# A Nanobody Against a Cellulosimicrobium Carbohydrate-Binding Domain Protein

The starting design is a 119-residue nanobody modelled against the strands and adjoining loops of a carbohydrate-binding domain-containing protein from Cellulosimicrobium sp. CUA-896. All structures and binding effects described here are inferred by computation rather than observed.

Target sequence, possibly one domain of the protein: MTSHAADGIVSKDGLVIAGGDLTVDAGDDGVRGKDYLVVTGGTLDVTAAADGLKSTEDGDEALGFVDLRGGSVTITSGDDGVQAVTDVIVSGGTLDVVAAGGAGETVADDASAKGLKGDVGVVVGDDAAVTVDAADDGLHANGAVAISGGSVSLASGTTACTPTAT

Starting nanobody, numbered sequentially along the chain: QVQLVESGGGLVQPGGSLRLSCAASGSISFINLMGWYRQAPGEQRESVASMYSNKHIFYADSVKGRFTISRDNAKNTVALQMNSLKPEDTAVYYCHALVRSGGSLSEYWGQGTQVTVSS

Here is the predicted structure of the unmutated complex.
Amino acid sequence: MTSHAADGIVSKDGLVIAGGDLTVDAGDDGVRGKDYLVVTGGTLDVTAAADGLKSTEDGDEALGFVDLRGGSVTITSGDDGVQAVTDVIVSGGTLDVVAAGGAGETVADDASAKGLKGDVGVVVGDDAAVTVDAADDGLHANGAVAISGGSVSLASGTTACTPTAT
Amino acid sequence: QVQLVESGGGLVQPGGSLRLSCAASGSISFINLMGWYRQAPGEQRESVASMYSNKHIFYADSVKGRFTISRDNAKNTVALQMNSLKPEDTAVYYCHALVRSGGSLSEYWGQGTQVTVSS
């Protein structure tokens, strides 16, 4: 699936990608699920002018998350790679993010340009393989970053993990 | 911190049933997700079934229609009813949870329980 409109794939509720070979080229956000965005399998290749993957529900602590559980996800974003108003969770699979051109790029004054940005938390699980190359922070949470295991490689223009991972 | 304790594994004949249970204990504000993974010898660990706090459920294709996940939020438990078991379901089954404790969300695993399906 290829989109040249503002947002690529949008759900006003939850969005689940369970398989397939999806290519998204979006003029704004790549893939957005309001209540949640979950990827369980398949190959997802996202190029987005703004955020790559996004979840926006801020009225319920049980929602507004992105959970990448499996599959192969590649993101090239103009701003954040993955953004969630609660948590960004990478519990399995392979995730490769280049945000805002990567660590060598100048961050615009109004840009976030983070690899993974969770307003509450960022969690990388034992079974995940994560590579991030971000113009600003690699992993960013307003609460906590937790890396329980997995393979994590971060390049950032500012700070690899904000706050320091536990 | 948080501990996950599984029970209910064992040896069963093909076509039989087992029920796995897992209880979470410790400093728990909120459980985002509870579920089950499994790992057979020589294979990568795979998700079997998971239930988010919003009641959304995921099943692996290989178990749909045969396995049923349920949660009891008051007891912080998750169960997996496994029916019509096949030799291919033989694996160590691990309880898995994403738990918020204080402000932090973290991943936790149980010790695993063996399920063996053999004639």

The binder's CDR2 lays Tyr52 against target Val38, Phe65 and Asp67, with His56 and Phe58 on neighbouring surface. In CDR3, Leu98 and Leu105 cover target Ile89, while Arg100 pairs with target Asp87. Framework residues add polar contacts to target Arg69, Asp126 and Asp127. Each mutant is built on and compared with the template, the best design so far.

## Asn32Asp/Ser104Tyr

The Asn32Asp/Ser104Tyr form of the binder is predicted to grip the target less tightly. In CDR1, Asn32 only grazes target Phe65 and Ile89, whereas aspartate brings a negative charge near target Asp87. In CDR3, Tyr104 turns a glancing contact with target Ala144 into packing against Gly143 and Ala144. Charge repulsion is a plausible cause, but neither mutation is tested alone.

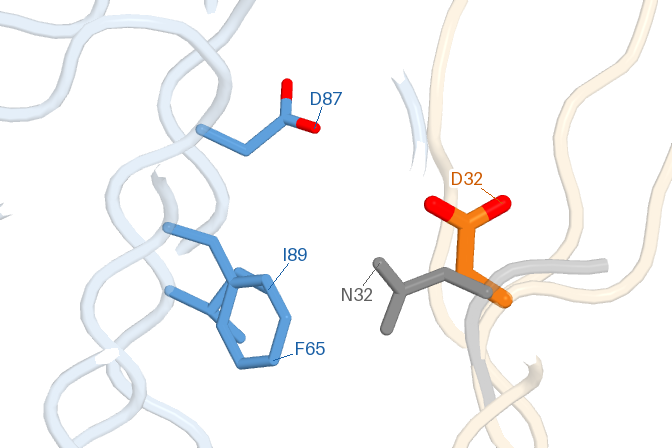
Asn32Asp near target Phe65, Asp87 and Ile89, with the old side chain gray, the new one orange and target residues blue. Dashes in these pictures mark polar contacts in a single prediction; the text counts only contacts that most of the models share.

## Arg100Gly

Arg100Gly pushes predicted binding sharply downward. Glycine cannot replace the salt bridge from this CDR3 arginine to target Asp87, and the mutant finds no reliable placement. The lost charge pair probably matters, and a more flexible loop may add to the cost.

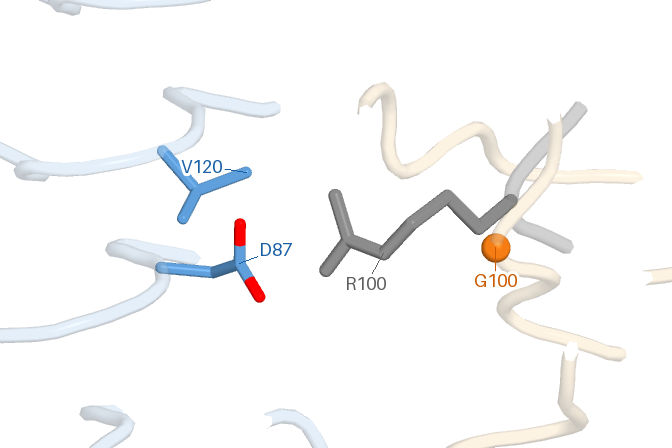
Arg100Gly beside target Asp87 and Val120.

## Phe58Ile

Owing to Phe58Ile, the modelled complex strengthens greatly. Phenylalanine at this CDR2 position rests on target Thr40, and isoleucine keeps that contact while also meeting target Arg69. A compact, branched side chain may fit here more easily than a broad, rigid ring. This mutant becomes the template.

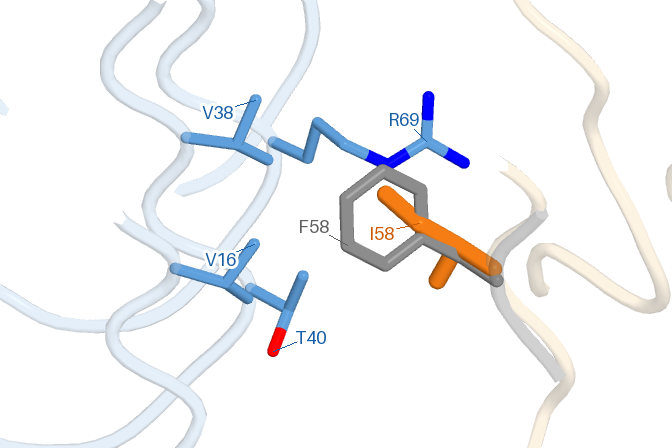
Phe58Ile among target Val16, Val38, Thr40 and Arg69.

## Asn54Val

The Asn54Val form is expected to hold the target about as tightly as the template does. In CDR2, Asn54 hydrogen-bonds to the backbone of target Ala62 and leans on Leu63. Valine gives up the bond but lies against target Tyr36, Ala62 and Leu63, apparently an even trade. Asn54 stays.

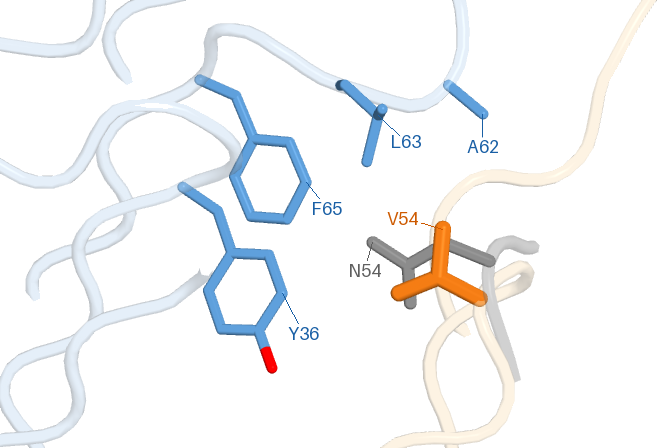
Asn54Val with target Tyr36, Ala62, Leu63 and Phe65.

## Lys55Gly

Basically, Lys55Gly leaves computed binding where it is. Neither residue makes a lasting target contact from this CDR2 position, which may explain why an entire charged side chain is dispensable. The template is unchanged.

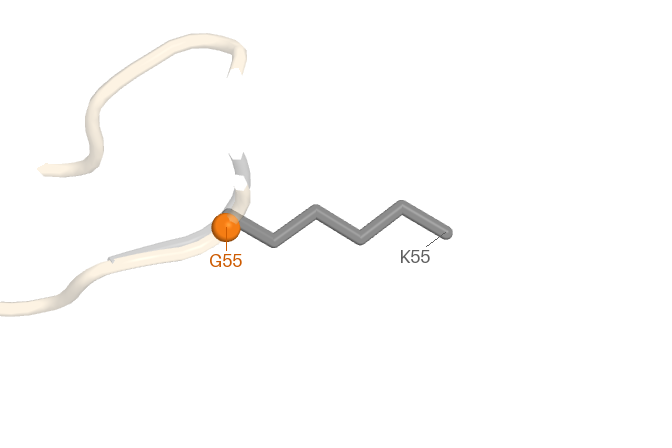
Lys55Gly, with no target residue near enough to be drawn.

## Tyr52Phe

Owing to Tyr52Phe, the predicted complex weakens severely. Tyr52 sits against target Val38, Phe65 and Asp67 and hydrogen-bonds to that aspartate. Phenylalanine lacks only the hydroxyl, yet the mutant has no dependable binding orientation. This suggests that the ring's polar tip helps fix CDR2 in place.

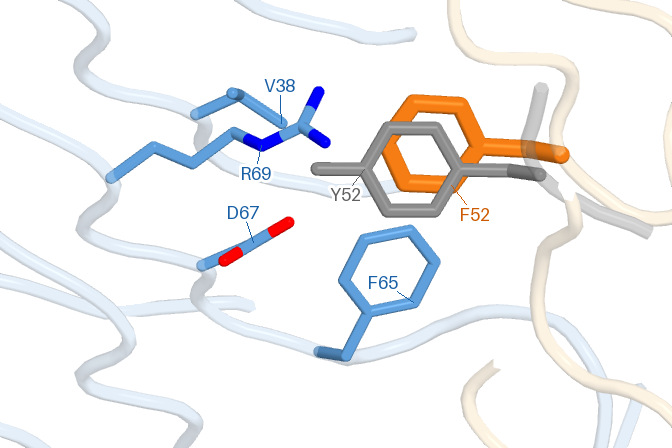
Tyr52Phe amid target Val38, Phe65, Asp67 and Arg69.

## Leu33Phe/Leu105Asn

The Leu33Phe/Leu105Asn form is computed to grip far less tightly. CDR1 position 33 only brushes target Asp67 and Arg69 with either side chain. In CDR3, Asn105 gains a hydrogen bond to target Asp87 but surrenders leucine's contacts with Ile89 and Val123, and CDR2 packing also shifts. Uncovering that hydrophobic patch is a likely cost, though the two mutations cannot be judged separately.

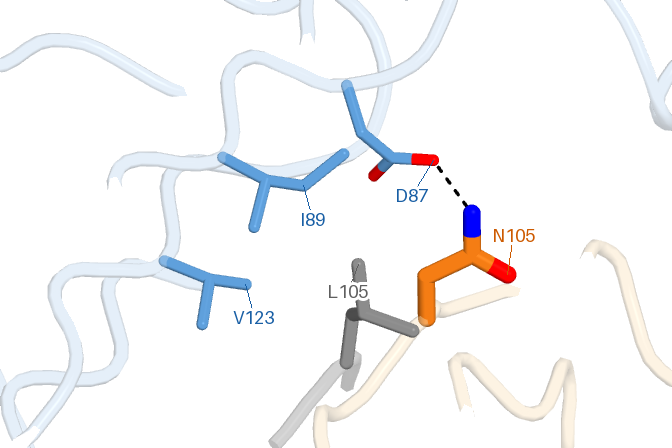
Leu105Asn against target Asp87, Ile89 and Val123.

## Leu98Ile

Leu98Ile moves predicted binding in neither direction to any real extent. This CDR3 residue keeps target Ile89 and adds Val123. Elsewhere, binder Arg100 gains a salt bridge to target Glu61, binder Leu105 exchanges target Ile89 for Gly121, and binder Ile58 leaves target Arg69. The contacts seem merely redistributed, and Leu98 stays.

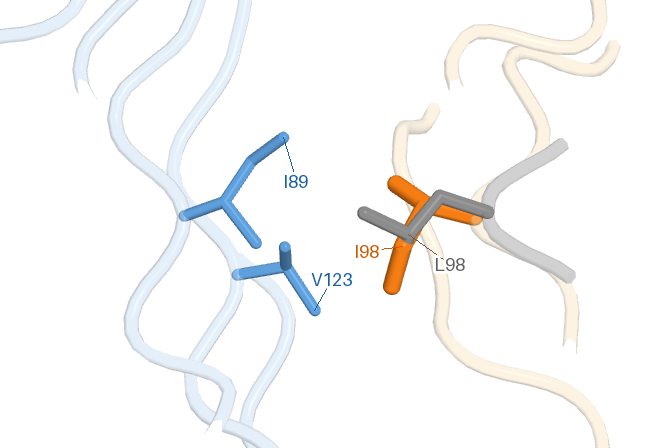
Leu98Ile next to target Ile89 and Val123.

## Tyr52Arg/Leu105Gln

With Tyr52Arg/Leu105Gln, the modelled complex becomes much weaker. The mutations remove both the ring lying on target Val38 and Phe65 and the leucine covering target Ile89 and Val123. No trustworthy arrangement emerges, so new contacts cannot be assigned. Flexible polar side chains presumably serve poorly at one or both sites.

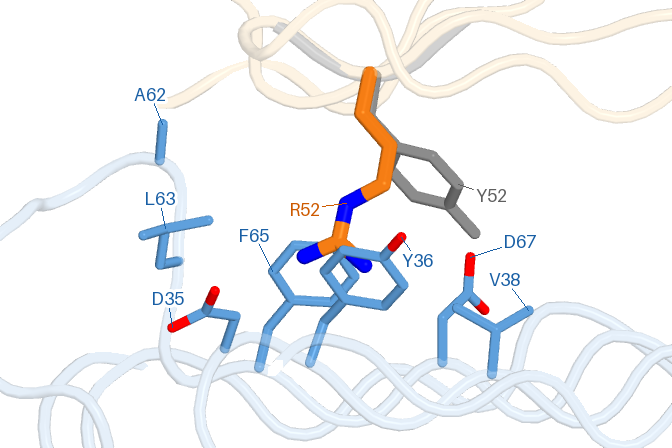
Tyr52Arg, laid onto the earlier design's pose, near target Tyr36, Val38, Phe65 and Asp67.

## Ser50Asp

The Ser50Asp form is predicted to hold the target less tightly. In CDR2, Ser50 hydrogen-bonds to target Arg69, and aspartate makes this a salt bridge with added packing, while binder His56 loses touch with target Val16. The local contacts do not explain the decline. Stripping water from a carboxylate may cost more than the ion pair returns.

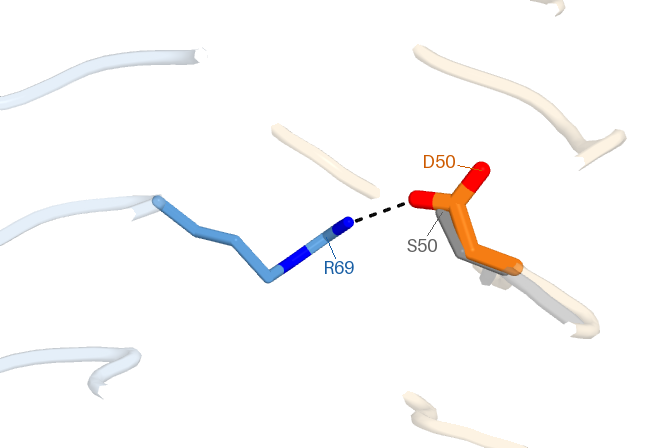
Ser50Asp facing target Arg69.

## Glu107Arg

Glu107Arg drives computed binding steeply downward. Although this CDR3 glutamate lies near the like charge of target Asp126, it hydrogen-bonds to that residue's backbone and to target Ser148. Arginine stays against target Gly125 but bonds to Ser91 instead. The original hydrogen bonds appear to be worth more than relief from repulsion.

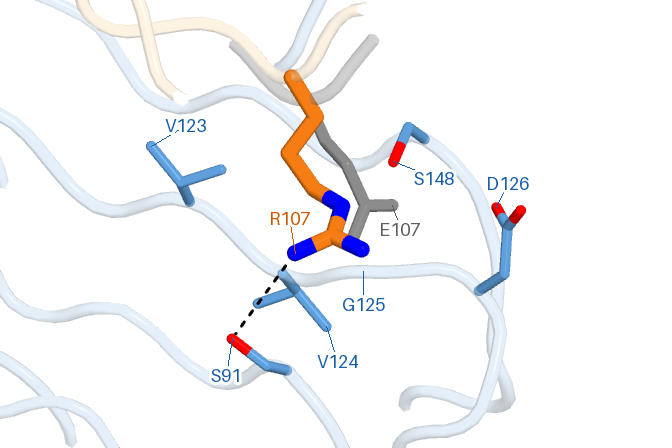
Glu107Arg among target Ser91, Gly125, Asp126 and Ser148.

## Tyr52Phe/Asn54Val

Owing to Tyr52Phe/Asn54Val, the predicted complex weakens greatly. The pair removes the groups that hydrogen-bond to target Asp67 and the Ala62 backbone, and the binder cannot be placed with confidence. The single mutants point to Tyr52Phe as the cause, with valine offering no rescue.

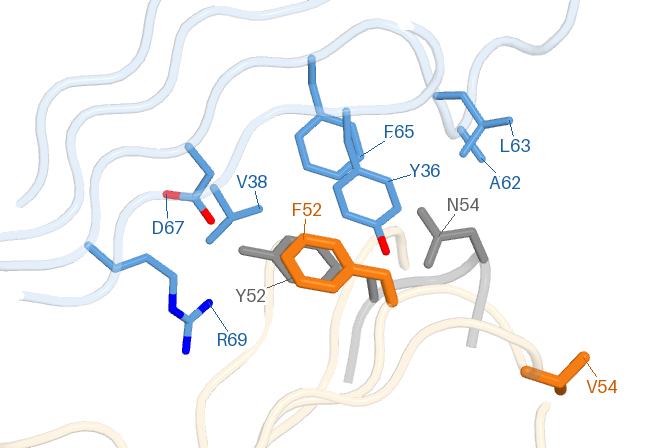
Tyr52Phe/Asn54Val with target Tyr36, Ala62, Leu63, Phe65 and Asp67.

## His56Leu

The His56Leu form is expected to grip the target more tightly. In CDR2, leucine retains histidine's packing against target Val16 and Tyr36 but forgoes the hydrogen bond to Tyr36. Binder Tyr52 gains a hydrogen bond to target Arg69 and leaves Val38, while binder Ile58 loses its contact with target Arg69. An aliphatic side chain may better suit this largely nonpolar spot. Leu56 joins Ile58 in the template.

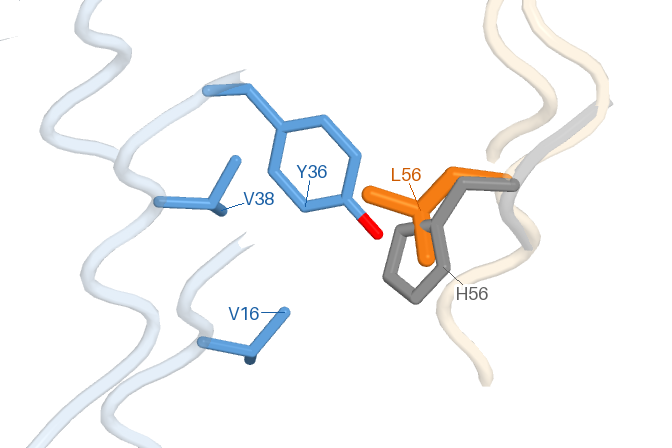
His56Leu beside target Val16, Tyr36 and Val38.

## Leu98Phe

Basically, Leu98Phe leaves predicted binding level. The ring keeps leucine's contact with target Ile89 and extends to Ser91 and Val123. The site seems to accept several hydrophobic shapes without rewarding extra bulk, and the template retains leucine.

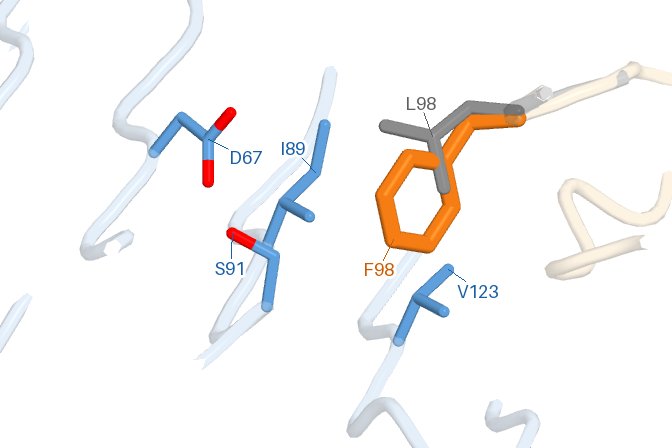
Leu98Phe near target Asp67, Ile89, Ser91 and Val123.

## Leu56Tyr

Owing to Leu56Tyr, the modelled complex weakens. Tyrosine touches target Val16 and Tyr36 just as leucine does. Binder Tyr52 and Ile58 regain some packing, but hydrogen bonds vanish from Tyr52 to target Arg69 and from binder Asn54 to the target's Ala62 backbone. The larger ring may nudge its CDR2 neighbours out of position.

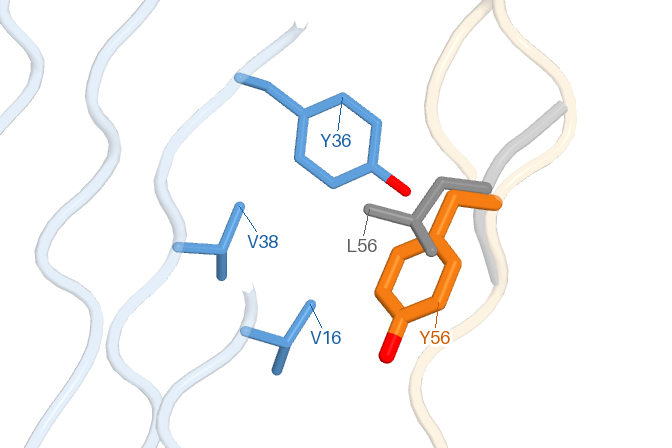
Leu56Tyr beside target Val16, Tyr36 and Val38.

## Phe30Trp/Tyr52Lys

The Phe30Trp/Tyr52Lys form is computed to hold far less tightly. In CDR1, Trp30 keeps target Glu61 but loses Ala62. Lys52 still meets target Phe65 but bonds to the Ala62 backbone in place of Asp67 and Arg69. Among wider rearrangements, binder Asn54 loses its hold on target Ala62 and Leu63. Losing tyrosine is the likelier cause, given Tyr52Phe, although tryptophan may contribute.

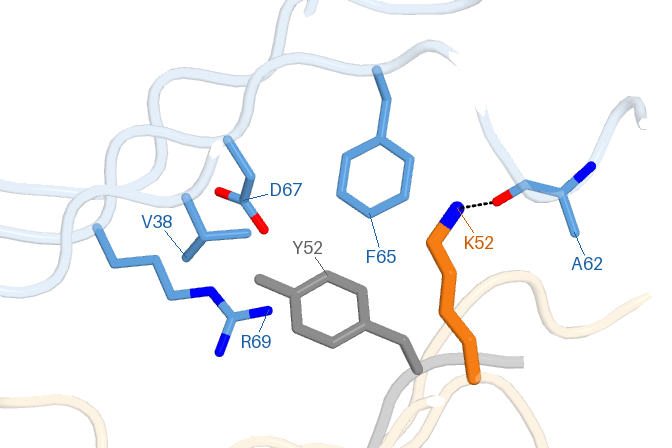
Tyr52Lys amid target Val38, Ala62, Phe65, Asp67 and Arg69.

## Ile58Leu

Ile58Leu has essentially no effect on expected binding. Both isomers rest on target Thr40, and leucine also reaches Arg69. Since recovering that contact brings no clear gain, aliphatic character probably matters more here than touching the arginine. Ile58 stays.

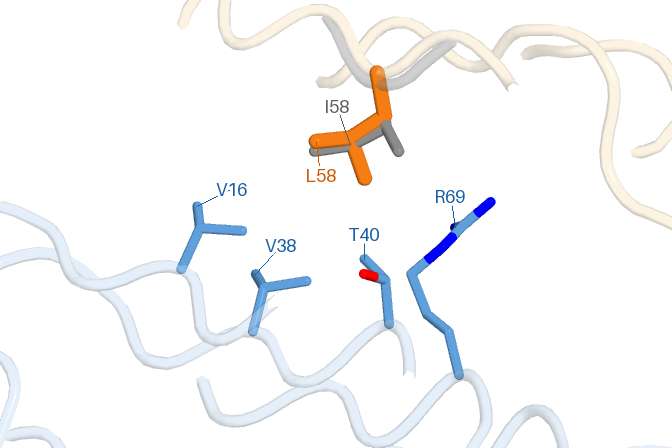
Ile58Leu among target Val16, Val38, Thr40 and Arg69.

## Lys55Gly/Ser104Val

Owing to Lys55Gly/Ser104Val, the predicted complex strengthens. Position 55 still has no stable target partner, while Val104 settles against target Ala144, which serine only skims. Lys55Gly alone is neutral on an earlier template, so the new nonpolar contact is the likelier source of the gain, though valine is never tested alone. Both mutations are kept.

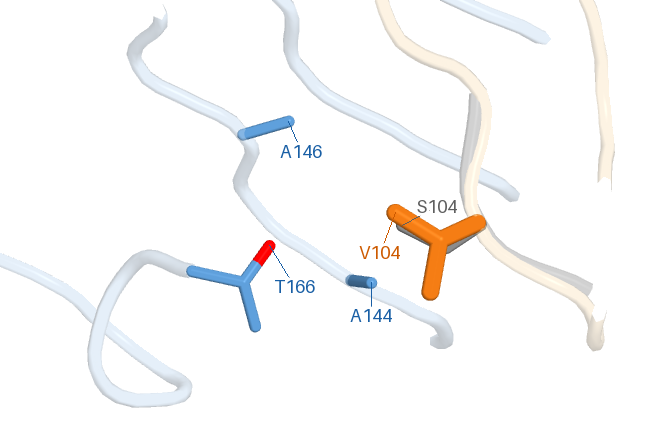
Ser104Val near target Ala144, Ala146 and Thr166.

## The resulting design

The best design is Lys55Gly/His56Leu/Phe58Ile/Ser104Val. It is predicted to bind far better than the starting nanobody, and its interface is modelled with confidence.

Final sequence: QVQLVESGGGLVQPGGSLRLSCAASGSISFINLMGWYRQAPGEQRESVASMYSNGLIIYADSVKGRFTISRDNAKNTVALQMNSLKPEDTAVYYCHALVRSGGVLSEYWGQGTQVTVSS

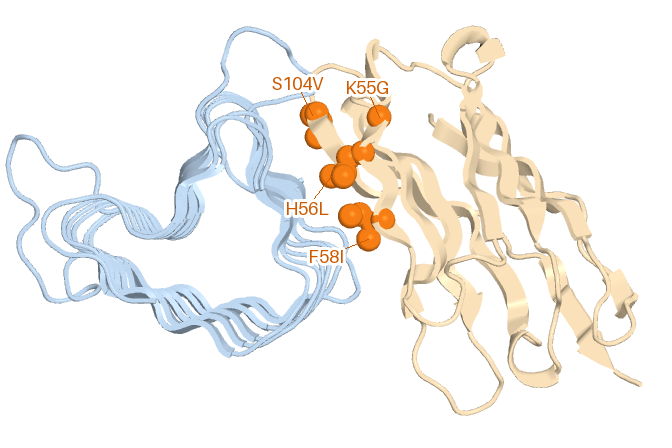
The whole final complex, with the target pale blue, the binder pale orange and side chains that differ from the start as orange spheres.

## What this target wants from a binder

The predictions favor a binder that preserves its polar anchors. Position 52 needs tyrosine, with its ring on target Phe65 and its hydroxyl available to Asp67 and Arg69. Binder Arg100 should pair with target Asp87, and binder Glu107 should bond to target Ser148 and the Asp126 backbone.

Around these anchors, the predictions favor modest aliphatic side chains: leucine at 56 against target Val16 and Tyr36, isoleucine or leucine at 58 against target Thr40, and probably valine at 104 against target Ala144. Over target Ile89 and Val123, position 98 accepts leucine, isoleucine or phenylalanine, while 105 seems best left as leucine. Position 55 needs no side chain.

They disfavor aromatic rings at 56 and 58 and, on the less certain evidence of paired mutations, an acid at 32 or a polar residue at 105. Charge matching alone is a poor guide on this surface, since aspartate at 50 and arginine at 107 both look complementary to nearby target residues, yet both lower predicted binding.